The target was a DUF4242 domain-containing protein from Gammaproteobacteria.

Target sequence: MSYLVMERTFDEPMLDADLARMGERLGPCLQDHSVQWLRSYLSSDRRRMICTFQAPDAEAVRMAYRTAGYPFERVWQAMVLPTDAGLAPPTS

Starting nanobody: QVQLVESGGGSVQAGGSLRLSCAASGRTFSNRNMAWFRQAPGKERENVAVITANFEDTYYAESVKGRFTISRDNAKNTVYLQMNSLKPEDTAVYYCAADKYNFFGLYFSENYAYWGQGTQVTVSS

Structure prediction before any mutation:
Amino acid sequence: MSYLVMERTFDEPMLDADLARMGERLGPCLQDHSVQWLRSYLSSDRRRMICTFQAPDAEAVRMAYRTAGYPFERVWQAMVLPTDAGLAPPTS
Amino acid sequence: QVQLVESGGGSVQAGGSLRLSCAASGRTFSNRNMAWFRQAPGKERENVAVITANFEDTYYAESVKGRFTISRDNAKNTVYLQMNSLKPEDTAVYYCAADKYNFFGLYFSENYAYWGQGTQVTVSS
Repeated sequence: MSYLVMERTFDEPMLDADLARMGERLGPCLQDHSVQWLRSYLSSDRRRMICTFQAPDAEAVRMAYRTAGYPFERVWQAMVLPTDAGLAPPTS
Repeated sequence: QVQLVESGGGSVQAGGSLRLSCAASGRTFSNRNMAWFRQAPGKERENVAVITANFEDTYYAESVKGRFTISRDNAKNTVYLQMNSLKPEDTAVYYCAADKYNFFGLYFSENYAYWGQGTQVTVSS
């Protein structure tokens, strides 16, 4: 329903095995809170990550992370640009 | 409920190629991350390759990078594994898998809810 952005930073670079384990632990919790993953961006130094989701609200994302035992820095609701106000309908 | 059927396995000489197919039936194939795993005798099942649903991003085990290519055709509900430059250590039963959660962490078999019955690949020297 809403687009959500989640921000994390890491003291040490995230290895591929760390990312895989995070996904394993978060996956069920995201599903339980109706959080649908869209895509994630990991910085080139692997110390910053942006995840994007669709979810009922930001609290759903926060609860999924808390339940899985993972920290987060910020979760905020977003709109996608360009907006569709006065523009062609989005493609399905 | 997703049903997966692998095909394309067989015997091949080292250096040869095979292409595996995995036909999926049931709902929502296009919304599922898909993977290939393999299991050699006496070894644990291991991830070989992953392709995501949302943007078809791919991941490969280090042992197969540059030799194997995963792809999907959502119109045919099929995922493929092109295996080139095959080696005897690639001998295994290959399994197609579909996830339930649509999230990263796709390296581990525990994130996959649906599995095919497997197809044997044998690479002789």

Every structure and binding outcome described here was computed rather than measured.

The first trial swapped F to M at position 104, in the nanobody's CDR3 loop (numbering runs sequentially along each chain). F104 had rested against the target's L19, M22, W37 and M49. The variant scored above the starting design and became the template, the design on which further swaps were made. M104 kept only target M22 and W37, while the neighbouring binder residue F103 also reached M22. A flexible hydrophobic chain may have fitted beside F103 more easily than a second rigid ring.

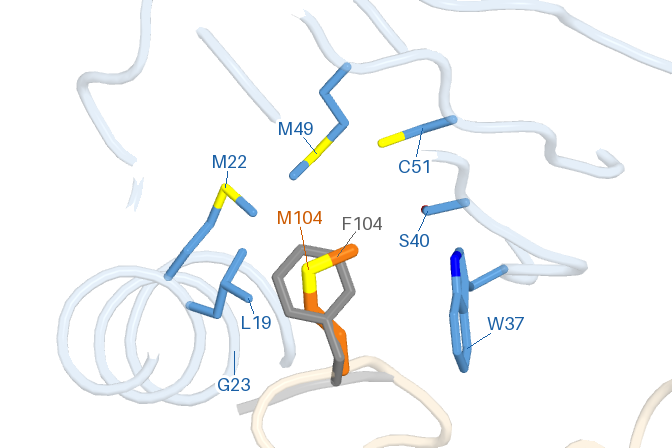
F to M at position 104 near target L19, M22, W37 and M49, with the old side chain gray, the new one orange and target residues blue. Dashes in these pictures mark polar contacts in a single prediction; the text goes by what most predictions agree on, which may be fewer bonds.

The second trial paired S to D at position 30, in CDR1, with Y to F at position 101, in CDR3. S30 had only grazed target S92, whereas Y101 had lain against the target's helical G27 and P28. By the model, this variant was far less likely to bind than the template. It could not be placed reliably on the target, so the added charge, the missing hydroxyl or both could have been responsible.

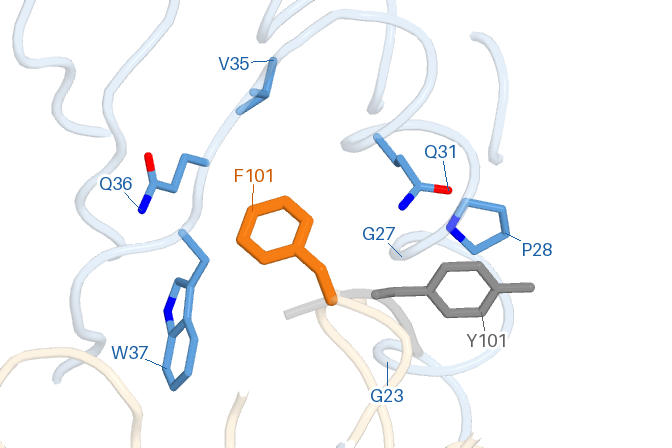
Y to F at position 101, laid onto the template's pose near target G27, P28 and Q31.

The third trial changed only Y to I at position 101, replacing the ring that covered target G27 and P28. It scored far below the template, and no dependable complex emerged. Glycine leaves a flat patch on a helix, which plausibly suited tyrosine's hydroxyl-tipped ring better than a short, branched chain.

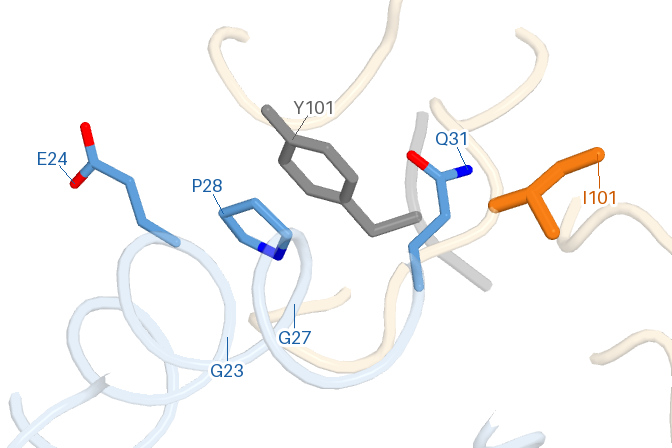
Y to I at position 101, laid onto the template's pose near target E24, G27 and P28.

In the fourth trial, F to M at position 103 came with G to A at position 105. F103 had sat among the target's M22, G23, L26, G27, L30, W37 and F53, a hydrophobic pocket between helix and strands, while G105 had brushed target L19 and A20. The pair was far inferior to the template by the score, and its placement was uncertain. Methionine may have filled the pocket poorly, or the loop may have needed glycine's freedom to bend.

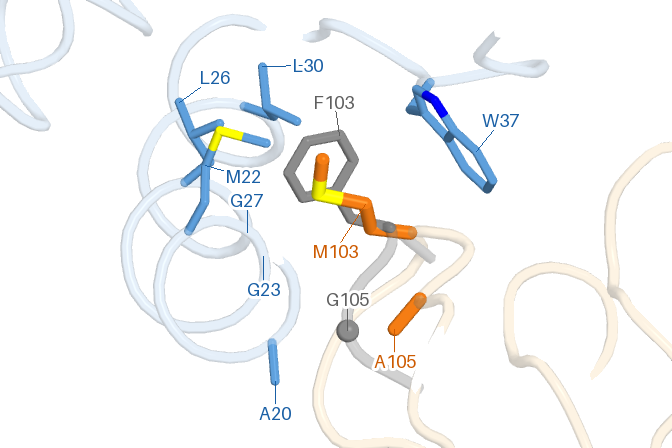
F to M at position 103 and G to A at position 105, beside target A20, L26, L30 and W37.

The fifth trial swapped F to L at position 55, in CDR2, and M to L at position 104. F55 had leaned on the target's strand residues L38 and R39, and M104 on its M22 and W37. The model rated this variant more likely to bind, and it became the template. L55 kept both partners, and L104 added target L19. Elsewhere, binder K100 formed a salt bridge with target E24, which binder Y101 also touched, and binder F103 traded target M22 and G27 for C51. Leucine's compact hydrophobic shape may have suited either site, but the swaps were not tested separately.

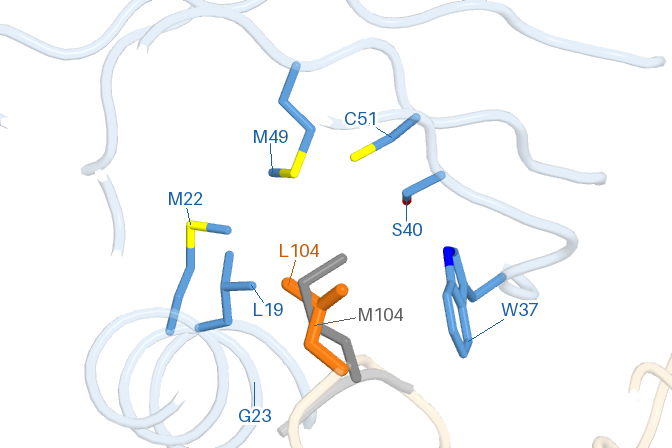
M to L at position 104, with target L19, M22, W37 and M49.

The sixth trial combined L to W at position 55, G to V at position 105 and Y to N at position 107. L55 had contacted target L38 and R39, G105 had skimmed target L19 and A20, and Y107 had lacked a steady partner. The combination scored far below the template. The model found no convincing arrangement, and crowding at position 55 or 105 was one possible cause.

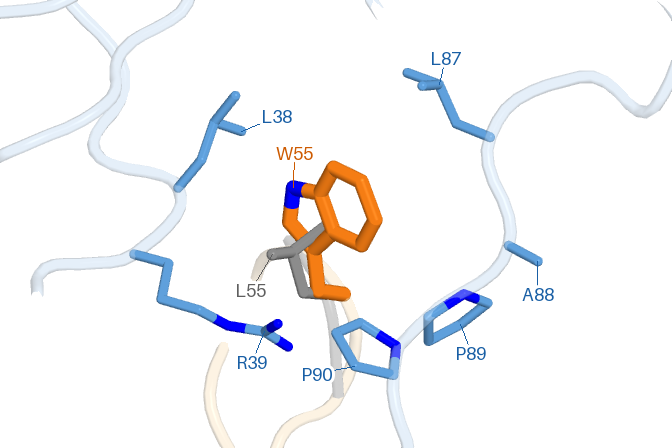
L to W at position 55, near target L38, R39 and P89.

The seventh trial made three CDR3 swaps: D to A at position 99, F to Y at position 108 and N to M at position 111. D99 had made no lasting target contact, F108 had lain on target D16, A17 and A20, and N111 had hydrogen-bonded to the backbone of that A20. Superior by the score, this design became the template.

A99 still had no steady partner. Y108 stayed on target D16 and A20 and hydrogen-bonded to the backbone of A17, while M111 settled against target E24. Binder T52, F103 and L104 picked up target W37, M22 and M49, respectively, while binder K100 and Y101 let go of target E24 and binder F103 lost target C51. Tyrosine's added hydroxyl may have anchored the ring to the helix, though any of the swaps could have contributed.

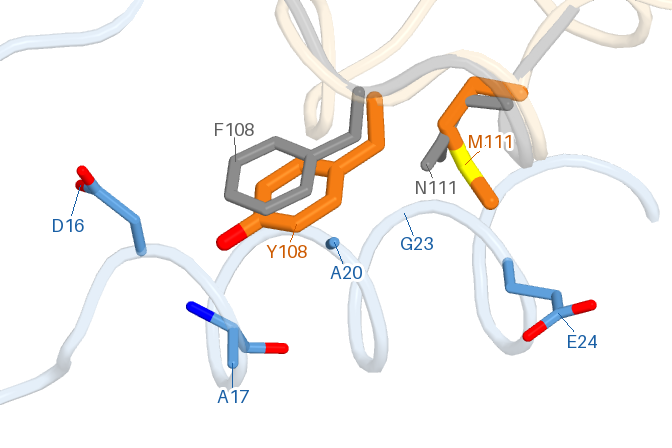
F to Y at position 108 and N to M at position 111, with target D16, A17, A20 and E24.

The eighth trial introduced T to N at position 52 and F to L at position 103. T52, in CDR2, had touched target W37, and F103 had occupied the pocket lined by target M22, G23, L26, L30, W37 and F53. The variant was much less likely to bind than the template, by the model, and gave no trustworthy complex. Leucine perhaps left part of the pocket empty, although the more polar residue beside W37 could also have hurt.

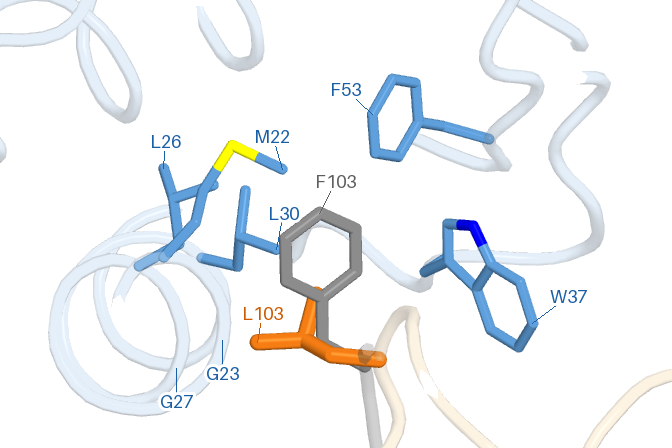
F to L at position 103, among target M22, L26, L30, W37 and F53.

The ninth trial swapped D to A at position 57, Y to R at position 101 and Y to M at position 108. D57, in CDR2, had formed a salt bridge with target R39. Y101 had covered target G27, P28 and Q31, and Y108 had held target D16, A17 and A20. By the score, the result was far inferior to the template. Its contacts could not be read with confidence, but removing a charge pair and two aromatic rings probably cost too much.

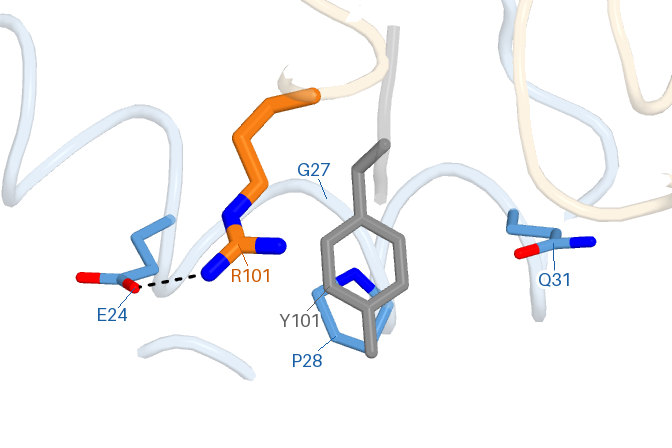
Y to R at position 101, near target E24, G27, P28 and Q31.

The tenth trial tested Y to G at position 107, where the tyrosine had no consistent contact with the target. It scored about level with the template, which was retained. Glycine found no partner either, suggesting that this side chain contributed little to the interface.

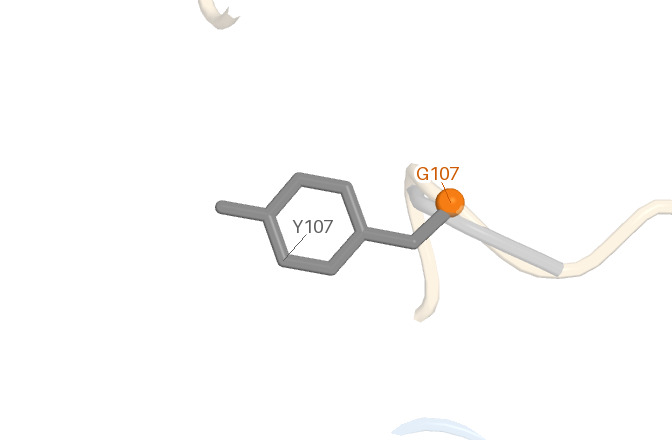
Y to G at position 107, with no target residue close enough to be drawn.

The eleventh trial brought together L to D at position 55, F to L at position 103 and L to E at position 104. L55 had met target L38 and R39, F103 had filled the pocket, and L104 had touched target W37 and M49. This design scored far below the template and had no well-defined position on the target. Burying carboxylates against hydrophobic surfaces is costly, which may have compounded the loss of the ring.

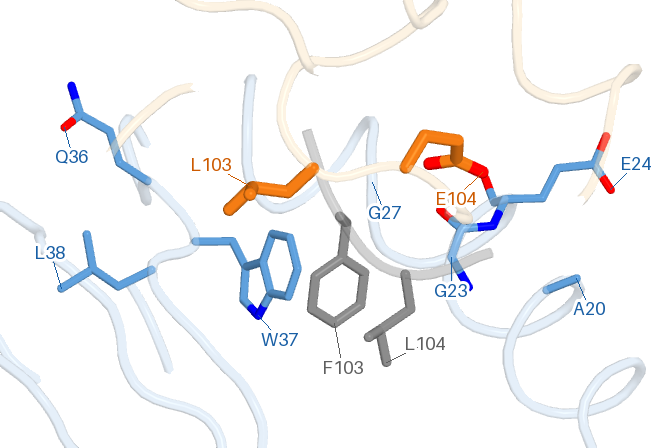
F to L at position 103 and L to E at position 104, laid onto the template's pose near target G23, G27 and W37.

In the twelfth trial, the swaps were D to E at position 57, N to L at position 102 and F to N at position 103. D57 had paired with target R39, N102 had lightly touched target W37, and F103 had sat in the pocket. The model judged the variant far less likely to bind than the template and could not place it securely. Since glutamate preserved the charge, a small polar asparagine in the hydrophobic pocket seemed the likeliest cause, though it was not isolated.

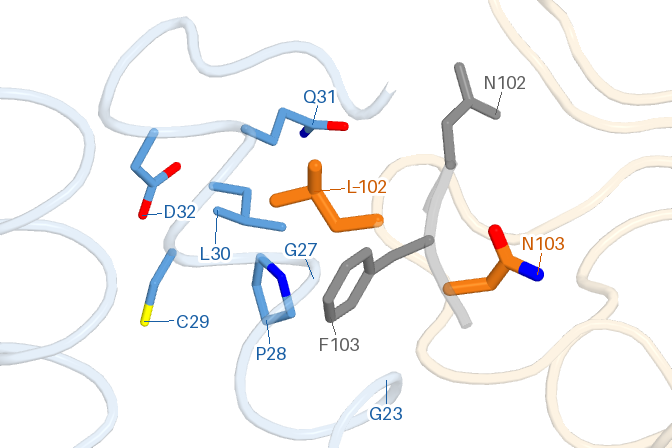
F to N at position 103 and N to L at position 102, laid onto the template's pose near target G27, L30 and Q31.

The thirteenth trial swapped F to W at position 103, Y to G at position 107 and S to P at position 109. Of the old residues, only F103 had steadily touched the target, at M22, G23, L26, L30, W37 and F53. The variant scored above the template and replaced it, carrying all three swaps forward.

W103 kept those pocket contacts, reached target C51 and hydrogen-bonded to the backbone of target L19. G107 and P109 made no steady contact. Binder L104 traded target M49 for S40, binder Y108 and M111 gained packing against target A17 and A20, respectively, and binder Y101 lost target Q31. Tryptophan's larger ring and NH donor offered a plausible explanation. The glycine swap had been neutral alone, but proline might also have helped by stiffening the loop.

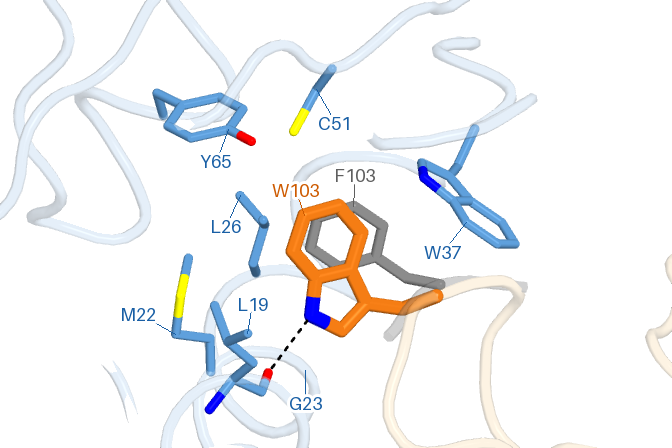
F to W at position 103, among target L19, M22, L26, W37 and C51.

The fourteenth trial changed N to T at position 54, in CDR2. N54 had hydrogen-bonded to the backbone of target W37 and rested on L38. By the model, the variant was about as likely to bind as the template, which stayed in place. T54 kept the L38 contact without the hydrogen bond, so that bond was apparently dispensable.

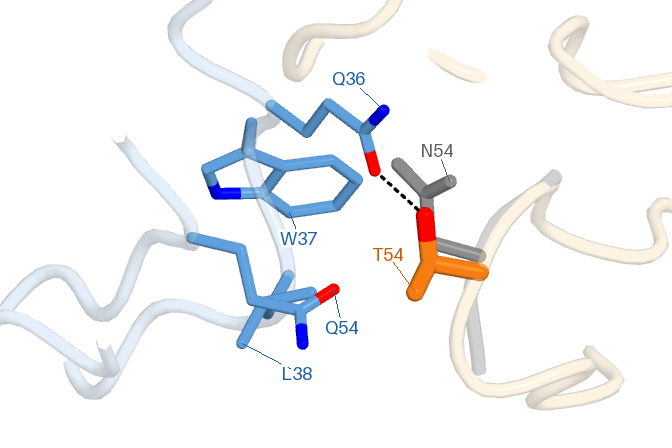
N to T at position 54, beside target Q36, W37 and L38.

The fifteenth trial combined L to G at position 55, D to Y at position 57 and Y to L at position 101. L55 had lain against target L38 and R39, D57 had paired with R39, and Y101 had covered target G27 and P28. The variant was far inferior to the template by the score. The nanobody sat differently, with G55 unengaged, Y57 on target E24 and P28, and L101 on target D16. The replaced residues had probably helped together to set its orientation.

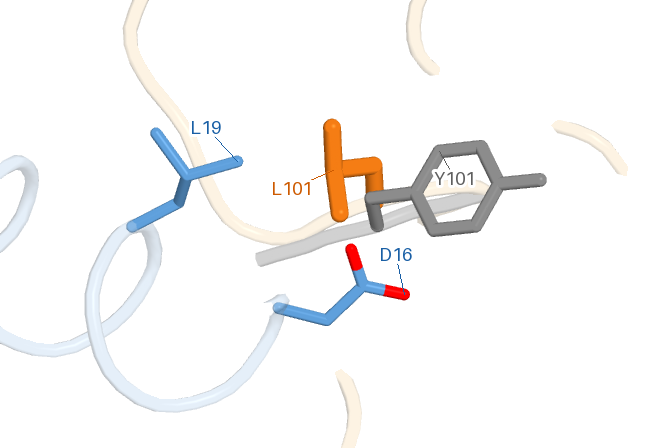
Y to L at position 101, with the old binder laid onto the new pose near target D16 and L19.

The sixteenth trial swapped N to H at position 54, N to K at position 102 and L to F at position 106. N54 had engaged target L38 and the W37 backbone, N102 had grazed that W37, and L106 had lacked a regular partner. The design scored far below the template and yielded no reliable complex. The old contacts did not explain so large a drop.

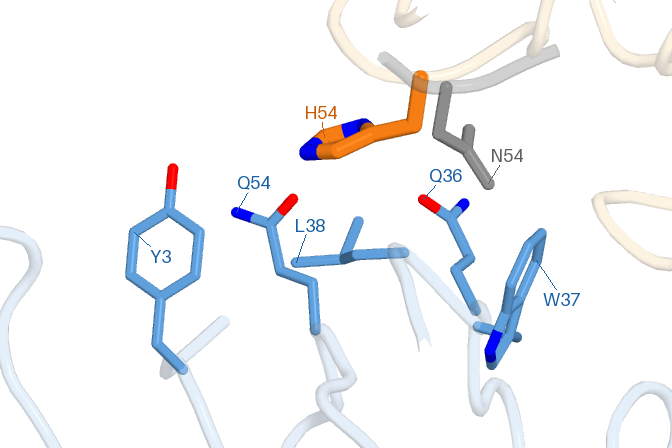
N to H at position 54, near target Q36, W37 and L38.

The best design overall was the template from the thirteenth trial, which scored far above the starting nanobody and had a confidently predicted interface. Its new residues were L55, A99, W103, L104, G107, Y108, P109 and M111.

Final sequence: QVQLVESGGGSVQAGGSLRLSCAASGRTFSNRNMAWFRQAPGKERENVAVITANLEDTYYAESVKGRFTISRDNAKNTVYLQMNSLKPEDTAVYYCAAAKYNWLGLGYPEMYAYWGQGTQVTVSS

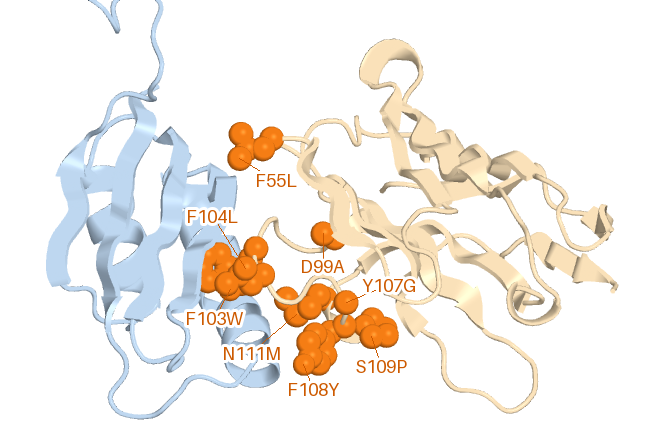
The whole final complex, with the target pale blue, the binder pale orange and side chains that differ from the start as orange spheres.

Against this target, the predictions favored a large aromatic at binder position 103, with tryptophan in the best design filling the pocket between helix and strands and bonding to the target's L19 backbone. Beside it, they favored methionine or leucine at position 104. Along the target's helical face, they favored tyrosine at binder position 101 over G27 and P28, and the best design added tyrosine at 108 against target D16, A17 and A20, with methionine at 111 nearby. On the strand side, it used leucine at binder position 55 against target L38 and R39, and aspartate at 57 to pair with R39. Binder position 54 tolerated threonine, and 107 tolerated glycine.

The predictions disfavored every variant that replaced binder Y101 or put a nonaromatic residue at 103. Acidic residues at 55 and 104, tryptophan or glycine at 55, and replacements of binder D57, N102 or G105 also appeared only in designs that scored far below their templates. Apart from isoleucine at 101, all of these came with other swaps, so their individual costs remained uncertain.